The starting design was a helical minibinder of 94 residues, directed at ribose 5-phosphate isomerase from Eubacteriales.

Target sequence: MEERSYKFNKYEMIINIICTYKGISKSQLGNIIKDKECKYLLLLLLENYKCMDLQQMKVDLKISSNRSIRYNVKKAEERFFINKSFREKYFELEEIANQII

Starting design: GWTKQELKDIEAIEELGNENTDFAAFYLINKVSNAEELKRFIKKALRNYKKFQKLYKKVKNPDLKEEVRELAEQAKKFYEHVKKAYREAVAAGN

Backbone model:
């Protein structure tokens, strides 16, 4: 928000979608890291829409470093490749996000 | 930096944008399809679209105004989507 060029925050939009999907409030966002599937769905959405805010993600998801974020993204991609049920959940969320974003 | 008025405008954009996002996500995730519920969602979608239009007229900073225009267009598309869903629900007897 410090730049004169303003854009409505896609990162926050995706957080809203995930919280709604899990039925939690944003104050409960820190609990997403305990739900590995939800965490991976969030990471894949953020990557797909190119809106990863690495600094904010460390705070919100309690991830210690950029390297750890990239490791978790790799794990999410591996699950997406291997697990059909997870892939179907991701595509459902992606379709929802496409209609909002 | 932003002026005091520009910061106030940004806050309004974010509040309305988050409200509209939460509303749209709820609709899509819960697959709202009952005609009575859809009427309530049409009213809310139209209200959100009108709020973006009002904000567009109020905001003077060109970068903020362009962002509001884009959000208003998205809100309009969502409103049209919910109206179509209502007409289809009524036609199907739901």
């Amino acid at each position: 928000m410090e730049e004169r060029s303003y854009k409505f925050n896609k990162y926050e939009m995706i957080i809203n979608i995930i919280c709604t999907y899990k039925g939690i409030s944003k104050s409960q966002l820190g609990n997403i890291i305990k739900d590995k599937e939800c965490k991976y769905l969030l990471l894949l959405l953020l990557e797909n829409y190119k809106c990863m805010d690495l600094q904010q993600m460390k705070v919100d998801l309690k991830i210690s470093s950029n390297r750890s974020i990239r490791y978790n993204v790799k794990k999410a991609e591996e699950r997406f490749f291997i697990n059909k049920s997870f892939r179907e959940k991701y595509f459902e969320l992606e379709e929802i996000a496409n209609q909002i974003i | 930096g932003w002026t005091k008025q520009e910061l106030k405008d940004i806050e309004a954009i974010e509040e309305l944008g988050n409200e509209n996002t939460d509303f749209a996500a709820f609709y899509l995730i819960n697959k709202v399809s009952n005609a009575e519920e859809l009427k309530r969602f049409i009213k809310k979608a139209l209200r959100n679209y009108k709020k973006f239009q009002k904000l567009y007229k109020k905001v003077k900073n060109p970068d903020l105004k362009e962002e509001v225009r884009e959000l208003a267009e998205q809100a309009k598309k969502f409103y049209e989507h919910v109206k179509k869903a209502y007409r289809e629900a009524v036609a199907a007897g739901n």

All structures and outcomes described here were computed, and none was measured.

Binder helix 1 supplied most of the interface. Its early turns met the target's N-terminal loop around Arg4 and Tyr6, its middle hydrogen-bonded to target Asn16, and its far end covered a largely nonpolar helical surface including target Ile17, Thr20, Tyr21, Ile96 and Ile100. Binder helix 3 lay against target loop residues Tyr6, Lys7 and Phe8. This design served as the first running best.

## Candidate 1: p.Leu28Arg

Following p.Leu28Arg, the target was predicted to be bound about as well as by the running best. Arginine kept leucine's contacts with target Ile96 and Gln99 but not Ile100, perhaps because its aliphatic stem partly replaced leucine. The binder's distant contacts with target Arg4 also lapsed. Leucine was retained.

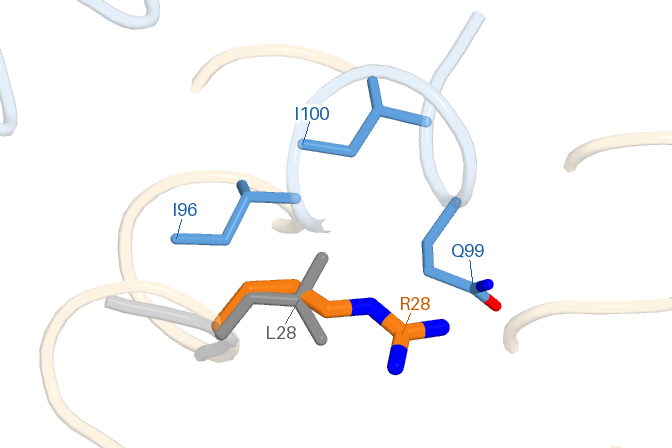
Close-up of p.Leu28Arg, with the old side chain gray, the new one orange, and target Ile96, Gln99 and Ile100 blue. Here and below, any dashes link polar atoms that lie close in one sampled model; the text counts only contacts that most of the models share.

## Candidate 2: p.Glu6Gln

Predicted affinity after p.Glu6Gln was essentially unchanged. Binder Glu6 had formed a salt bridge with target Arg4, whereas the neutral glutamine found no lasting partner. The bridge apparently contributed little, and the substitution was not kept.

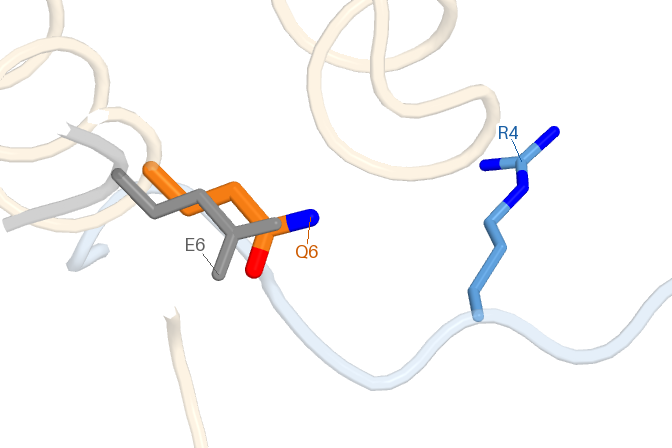
The p.Glu6Gln site beside target Arg4.

## Candidate 3: p.Ile29Leu

Tried p.Ile29Leu; modelled binding held steady. Leucine lay against target Thr20, Tyr21 and Ile96 just as isoleucine had, suggesting that this patch accepted either branching pattern. Binder Thr21 gained a contact with target Asn16 to no evident benefit, and isoleucine stayed.

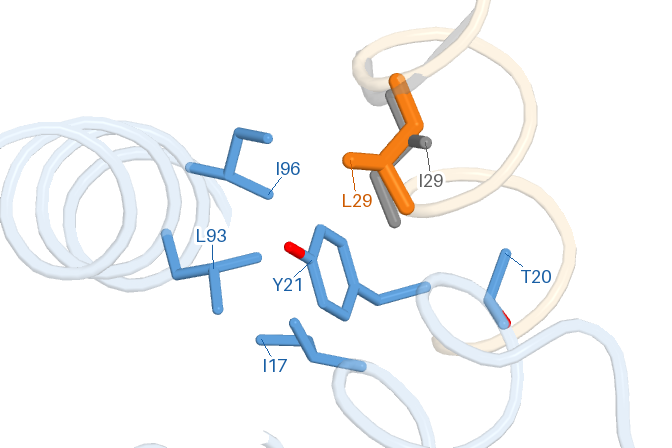
The p.Ile29Leu site among target Ile17, Thr20, Tyr21, Leu93 and Ile96.

## Candidate 4: p.Glu6Gly

It seemed that p.Glu6Gly left predicted affinity where it was. Removing the side chain again broke the salt bridge to target Arg4, supporting the inference that this pair was dispensable. The starting design remained the running best.

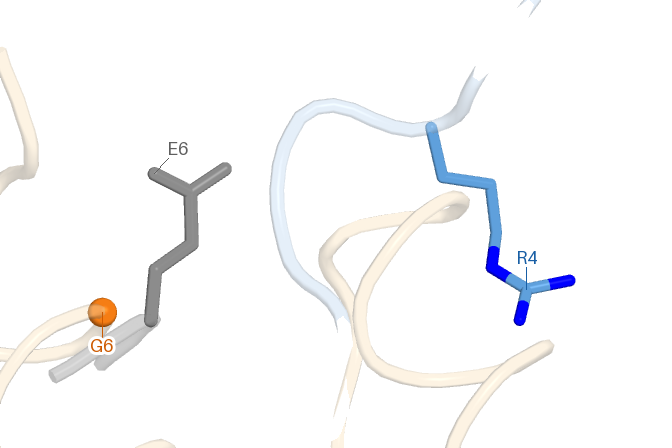
The p.Glu6Gly site with target Arg4.

## Candidate 5: p.Glu14Phe

With p.Glu14Phe applied, predicted binding was greatly enhanced. Glutamate had hydrogen-bonded to target Tyr6, while phenylalanine rested against target Tyr6, Lys7, Phe8 and Glu12. Burying a nonpolar ring against this aromatic loop probably explained the gain.

Elsewhere, binder Asn18 gained a hydrogen bond to target Lys26 and binder Thr21 met target Asn16. The contacts with target Arg4 disappeared, as did that between binder Ile13 and target Tyr6. This candidate became the running best.

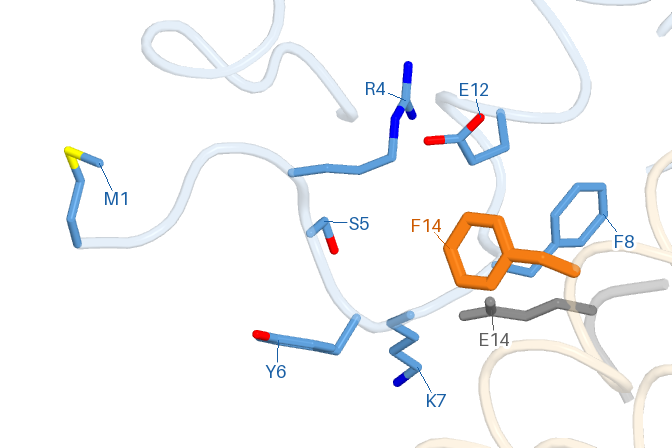
The p.Glu14Phe site with target Tyr6, Lys7, Phe8, Glu12 and their neighbours.

## Candidate 6: p.Ile13Tyr

Following p.Ile13Tyr, the target was expected to be bound about as well as by the running best. Isoleucine had only grazed target Phe8; tyrosine contacted target Lys7 and Phe8 and hydrogen-bonded to the latter's backbone. Binder Glu67 lost its own bond to that backbone, so gain and loss may have cancelled. Isoleucine stayed.

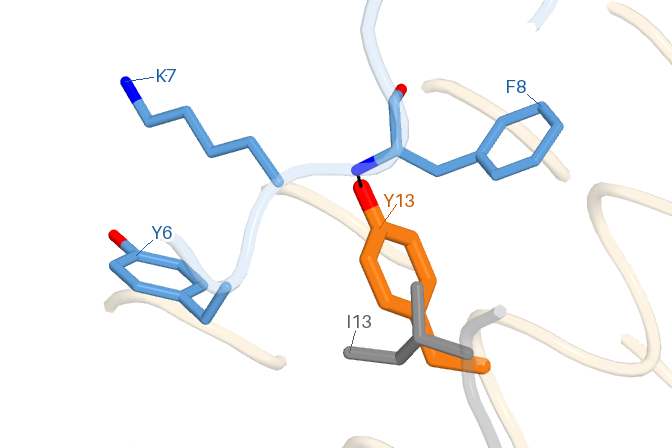
The p.Ile13Tyr site beside target Tyr6, Lys7 and Phe8.

## Candidate 7: p.Asn18His

Computed affinity after p.Asn18His was reduced. Asparagine had hydrogen-bonded to target Asn16 and Lys26. Histidine touched both, along with target Phe8 and Glu12, but hydrogen-bonded only to Asn16. The wider contact apparently did not make up for the compact amide's polar fit, and asparagine was retained.

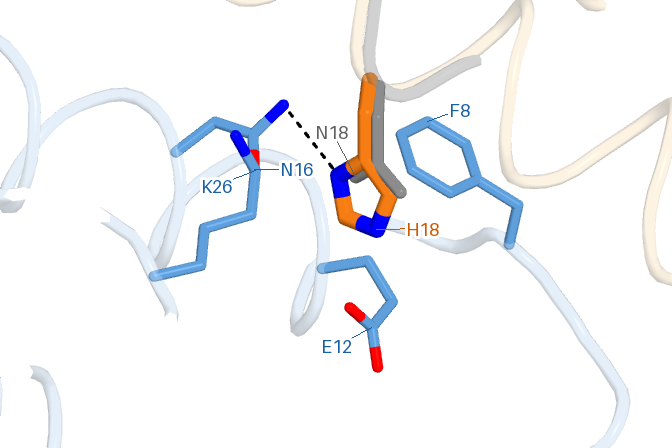
The p.Asn18His site among target Phe8, Glu12, Asn16 and Lys26.

## Candidate 8: p.Glu67Asp

Tried p.Glu67Asp; predicted binding stayed about level. From helix 3, glutamate had leaned on target Lys7 and hydrogen-bonded to the backbone of target Phe8. The shorter aspartate kept the Lys7 contact and traded the backbone bond for a salt bridge to that lysine. This seemingly even exchange was not adopted.

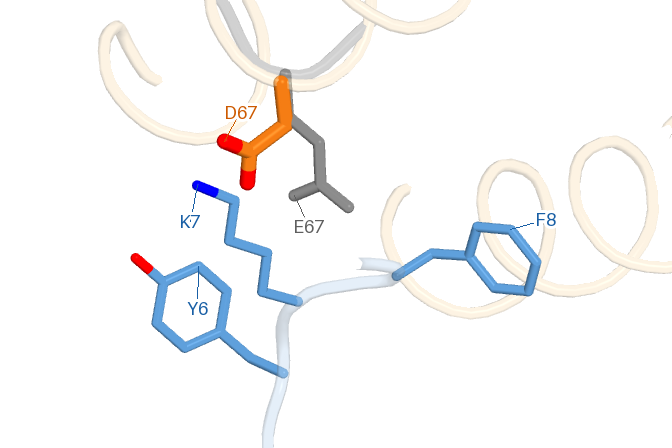
The p.Glu67Asp site with target Tyr6, Lys7 and Phe8.

## Candidate 9: p.Glu67Trp

It appeared that p.Glu67Trp left predicted affinity far lower. The complex could not be modelled reliably, so no new contacts could be read. The indole may have been too bulky for the place where glutamate met target Lys7 and Phe8. The candidate was dropped.

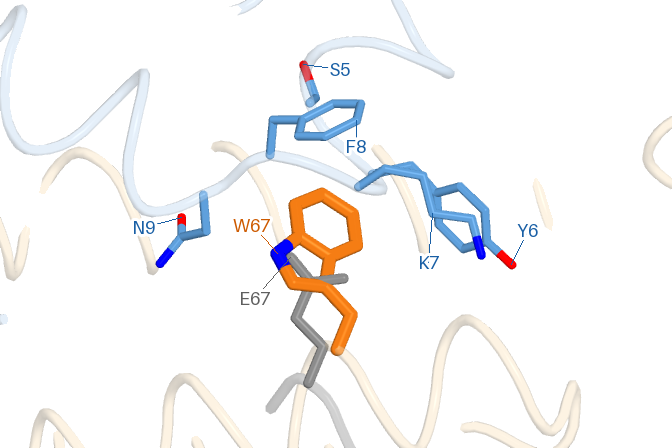
The p.Glu67Trp site with target residues Ser5 through Asn9.

## Candidate 10: p.Gly17Asn

With p.Gly17Asn applied, expected binding was sharply reduced. Glycine had sat just within reach of target Phe8 and Asn16, and with asparagine the binder's placement became uncertain. Helix 1 possibly passed too close to the target here to accommodate the side chain. Glycine stayed.

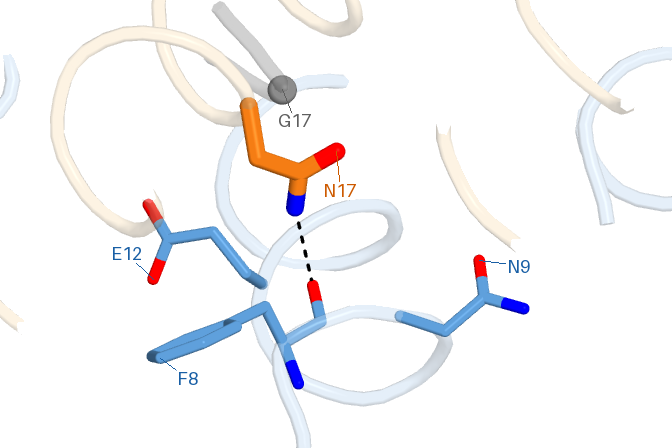
The p.Gly17Asn site near target Phe8, Asn9 and Glu12.

## Candidate 11: p.Phe14Asp

Following p.Phe14Asp, the target was predicted to be bound far worse than by the running best. Aspartate touched and hydrogen-bonded to target Tyr6 but gave up target Lys7, Phe8 and Glu12, and binder Asn18 lost its bond to target Lys26. Contacts with target Arg4 returned, much as in the starting design. An acid again seemed a poor substitute for the ring, which was retained.

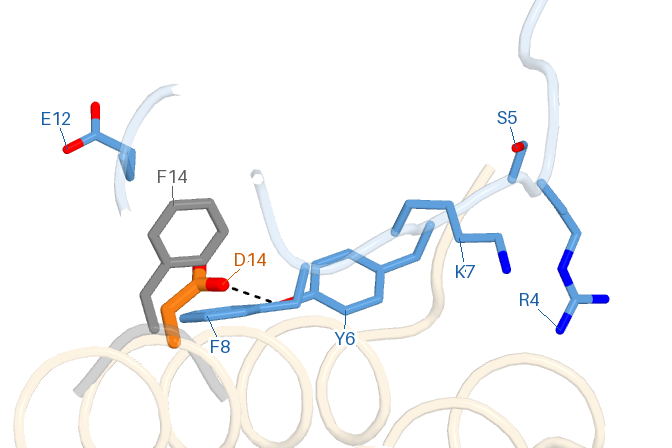
The p.Phe14Asp site with target Arg4 through Phe8 and Glu12.

## Candidate 12: p.Leu71Ser

Modelled affinity after p.Leu71Ser was greatly reduced. Leucine on helix 3 had rested against target Phe8, whereas the small, polar serine made no persistent contact. Loss of nonpolar cover for that ring was the likely cost, and leucine stayed.

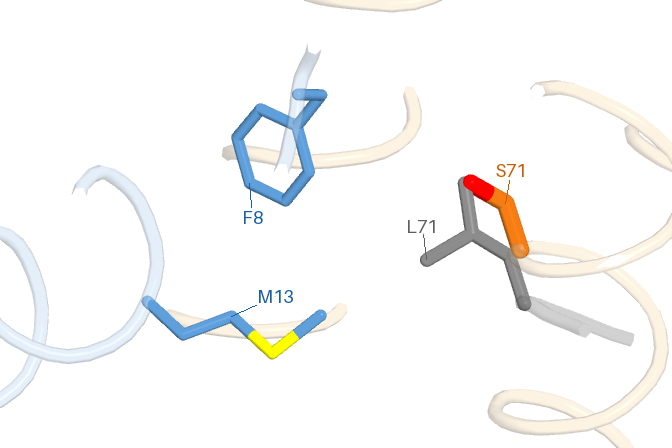
The p.Leu71Ser site beside target Phe8 and Met13.

## Candidate 13: p.Leu71Gly

Tried p.Leu71Gly; computed binding dropped. Glycine also lost the contact with target Phe8, although binder Asp63, Leu64 and Glu67 now reached target Tyr6. Those additions may explain why the penalty was milder than with serine. The running best was unchanged.

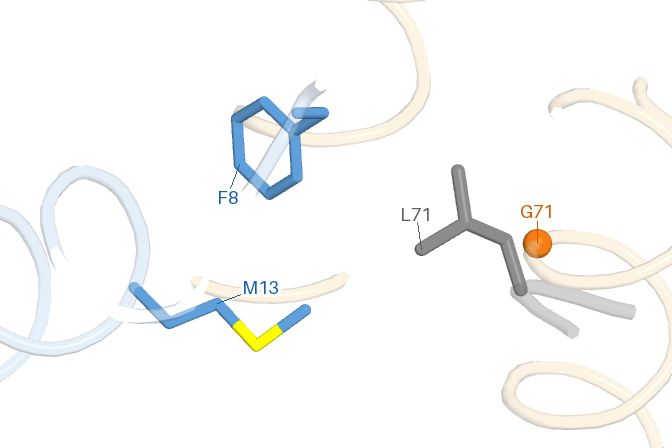
The p.Leu71Gly site with target Phe8 and Met13.

## Candidate 14: p.Ala24Leu

It seemed that p.Ala24Leu left predicted affinity lower. Leucine, like alanine, touched only target Ile100, while binder Asp22 lost its hydrogen bond to target Asn16. The extra bulk may have nudged helix 1 out of position, and alanine was kept.

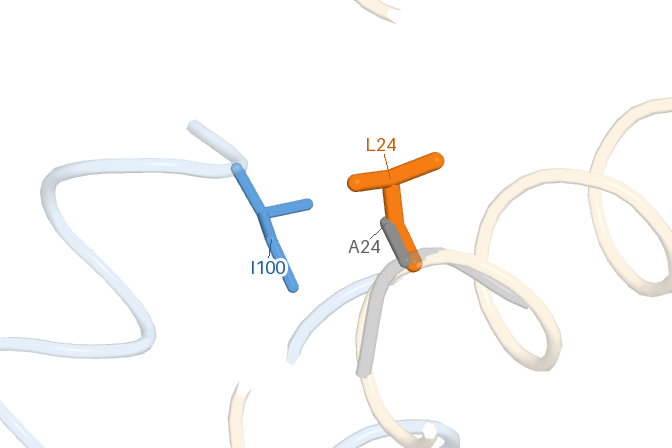
The p.Ala24Leu site beside target Ile100.

## Candidate 15: p.Phe14Tyr

With p.Phe14Tyr applied, modelled binding was strongly reduced. Tyrosine held on to target Phe8 and Glu12 but lost target Tyr6 and Lys7, and new helix 3 contacts with that loop did not compensate. The added hydroxyl probably kept the ring from seating as before, through its size or the cost of burying it. Phenylalanine stayed.

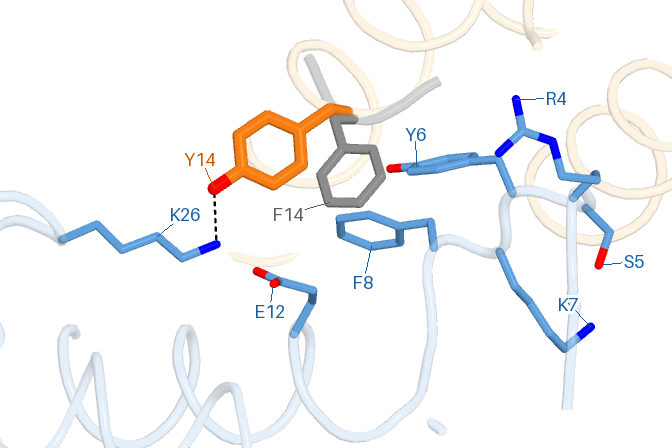
The p.Phe14Tyr site with target Arg4 through Phe8, Glu12 and Lys26.

## Candidate 16: p.Glu67Asn

Following p.Glu67Asn, the target was predicted to be bound better than by the running best. Asparagine preserved both the contact with target Lys7 and the hydrogen bond to the target Phe8 backbone. In addition, binder Asp63 and Leu64 met target Tyr6, and binder Glu70 formed a salt bridge with target Lys7.

A shorter side chain may have let helix 3 settle closer, with the amide holding the backbone bond that aspartate had lost. The substitution joined Phe14 in the running best.

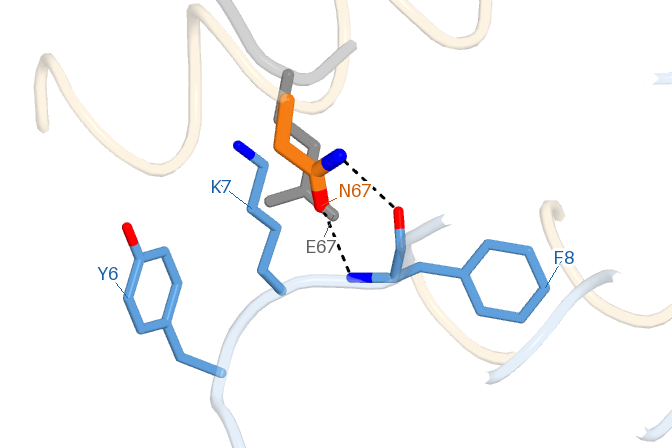
The p.Glu67Asn site beside target Tyr6, Lys7 and Phe8.

## Candidate 17: p.Asp22Ser

Predicted affinity after p.Asp22Ser was improved. Serine kept the hydrogen bond to target Asn16 without pressing against it as aspartate had, and binder Asn18 shifted its packing from target Phe8 to Asn16. A small neutral hydroxyl may have supplied the bond with less crowding or a lower cost of shedding water. The substitution was carried forward.

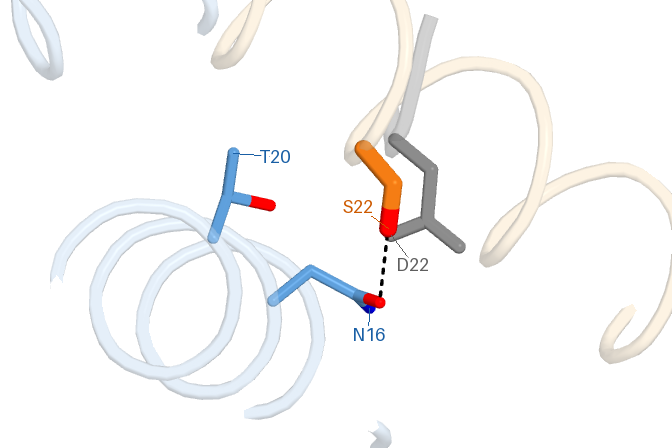
The p.Asp22Ser site with target Asn16 and Thr20.

## Candidate 18: p.Asn67Ala

Tried p.Asn67Ala; modelled binding fell. Alanine lost the contacts with target Lys7 and Phe8, including the backbone hydrogen bond, and the salt bridge from binder Glu70 went too. Being small and neutral was apparently not enough, and asparagine was retained.

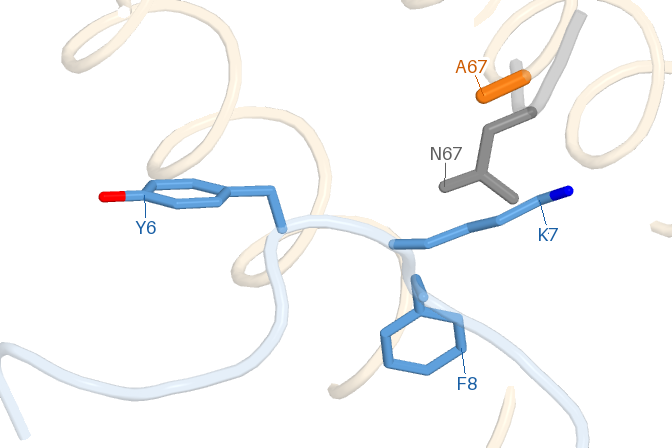
The p.Asn67Ala site near target Tyr6, Lys7 and Phe8.

## Candidate 19: p.Ala25Leu

It appeared that p.Ala25Leu left computed affinity far lower. Alanine had nestled against target Ile17 and Thr20, while leucine met target Asn16, Ile17 and Ile100. Among other shifts, binder Leu28 lost target Ile96 and binder Ile29 lost target Tyr21, suggesting that the larger side chain levered the end of helix 1 away. Alanine stayed.

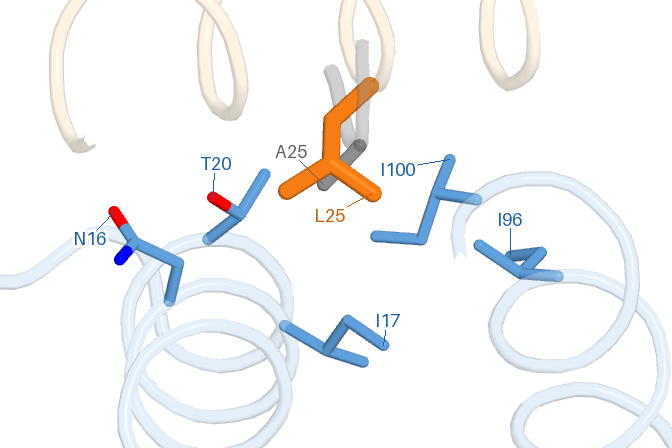
The p.Ala25Leu site among target Asn16, Ile17, Thr20, Ile96 and Ile100.

## The final design

The best design overall was candidate 17, carrying p.Glu14Phe/p.Asp22Ser/p.Glu67Asn. Its interface was modelled with confidence, and its predicted binding was far better than that of the starting design.

Final sequence: GWTKQELKDIEAIFELGNENTSFAAFYLINKVSNAEELKRFIKKALRNYKKFQKLYKKVKNPDLKENVRELAEQAKKFYEHVKKAYREAVAAGN

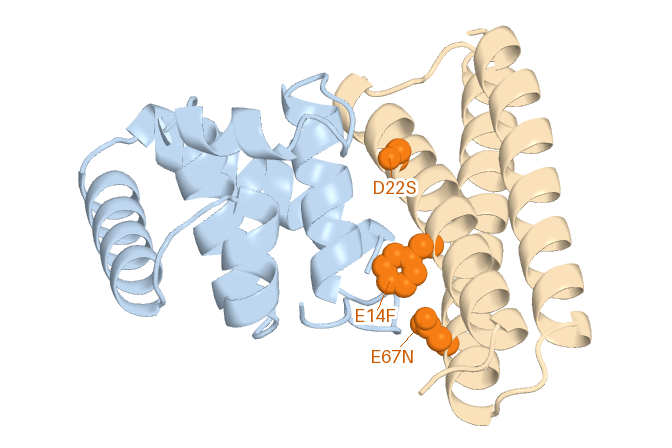
The whole final complex, with the target pale blue, the binder pale orange, and the side chains of p.Glu14Phe/p.Asp22Ser/p.Glu67Asn as orange spheres.

## What this target wants from a binder

The predictions favored a close fit around the target loop from Tyr6 to Phe8. Binder position 14 did best with phenylalanine, far ahead of either acid and even tyrosine. Position 71 favored nonpolar leucine against target Phe8, and position 67 a short neutral amide able to bond to that residue's backbone.

Around target Asn16, compact polar side chains were preferred: asparagine at binder position 18 and serine at 22. Over the target's helical surface, the best design combined alanines at binder positions 24 and 25 with larger aliphatic residues at 28 and 29, each of which tolerated the one replacement tried. The salt bridge to target Arg4 appeared optional.

The predictions argued against adding bulk at binder Gly17, Ala24 and Ala25, placing tryptophan at 67, or trimming Leu71 to serine or glycine. Extra contacts alone did not ensure better predicted binding, particularly when they came at the expense of an existing hydrogen bond.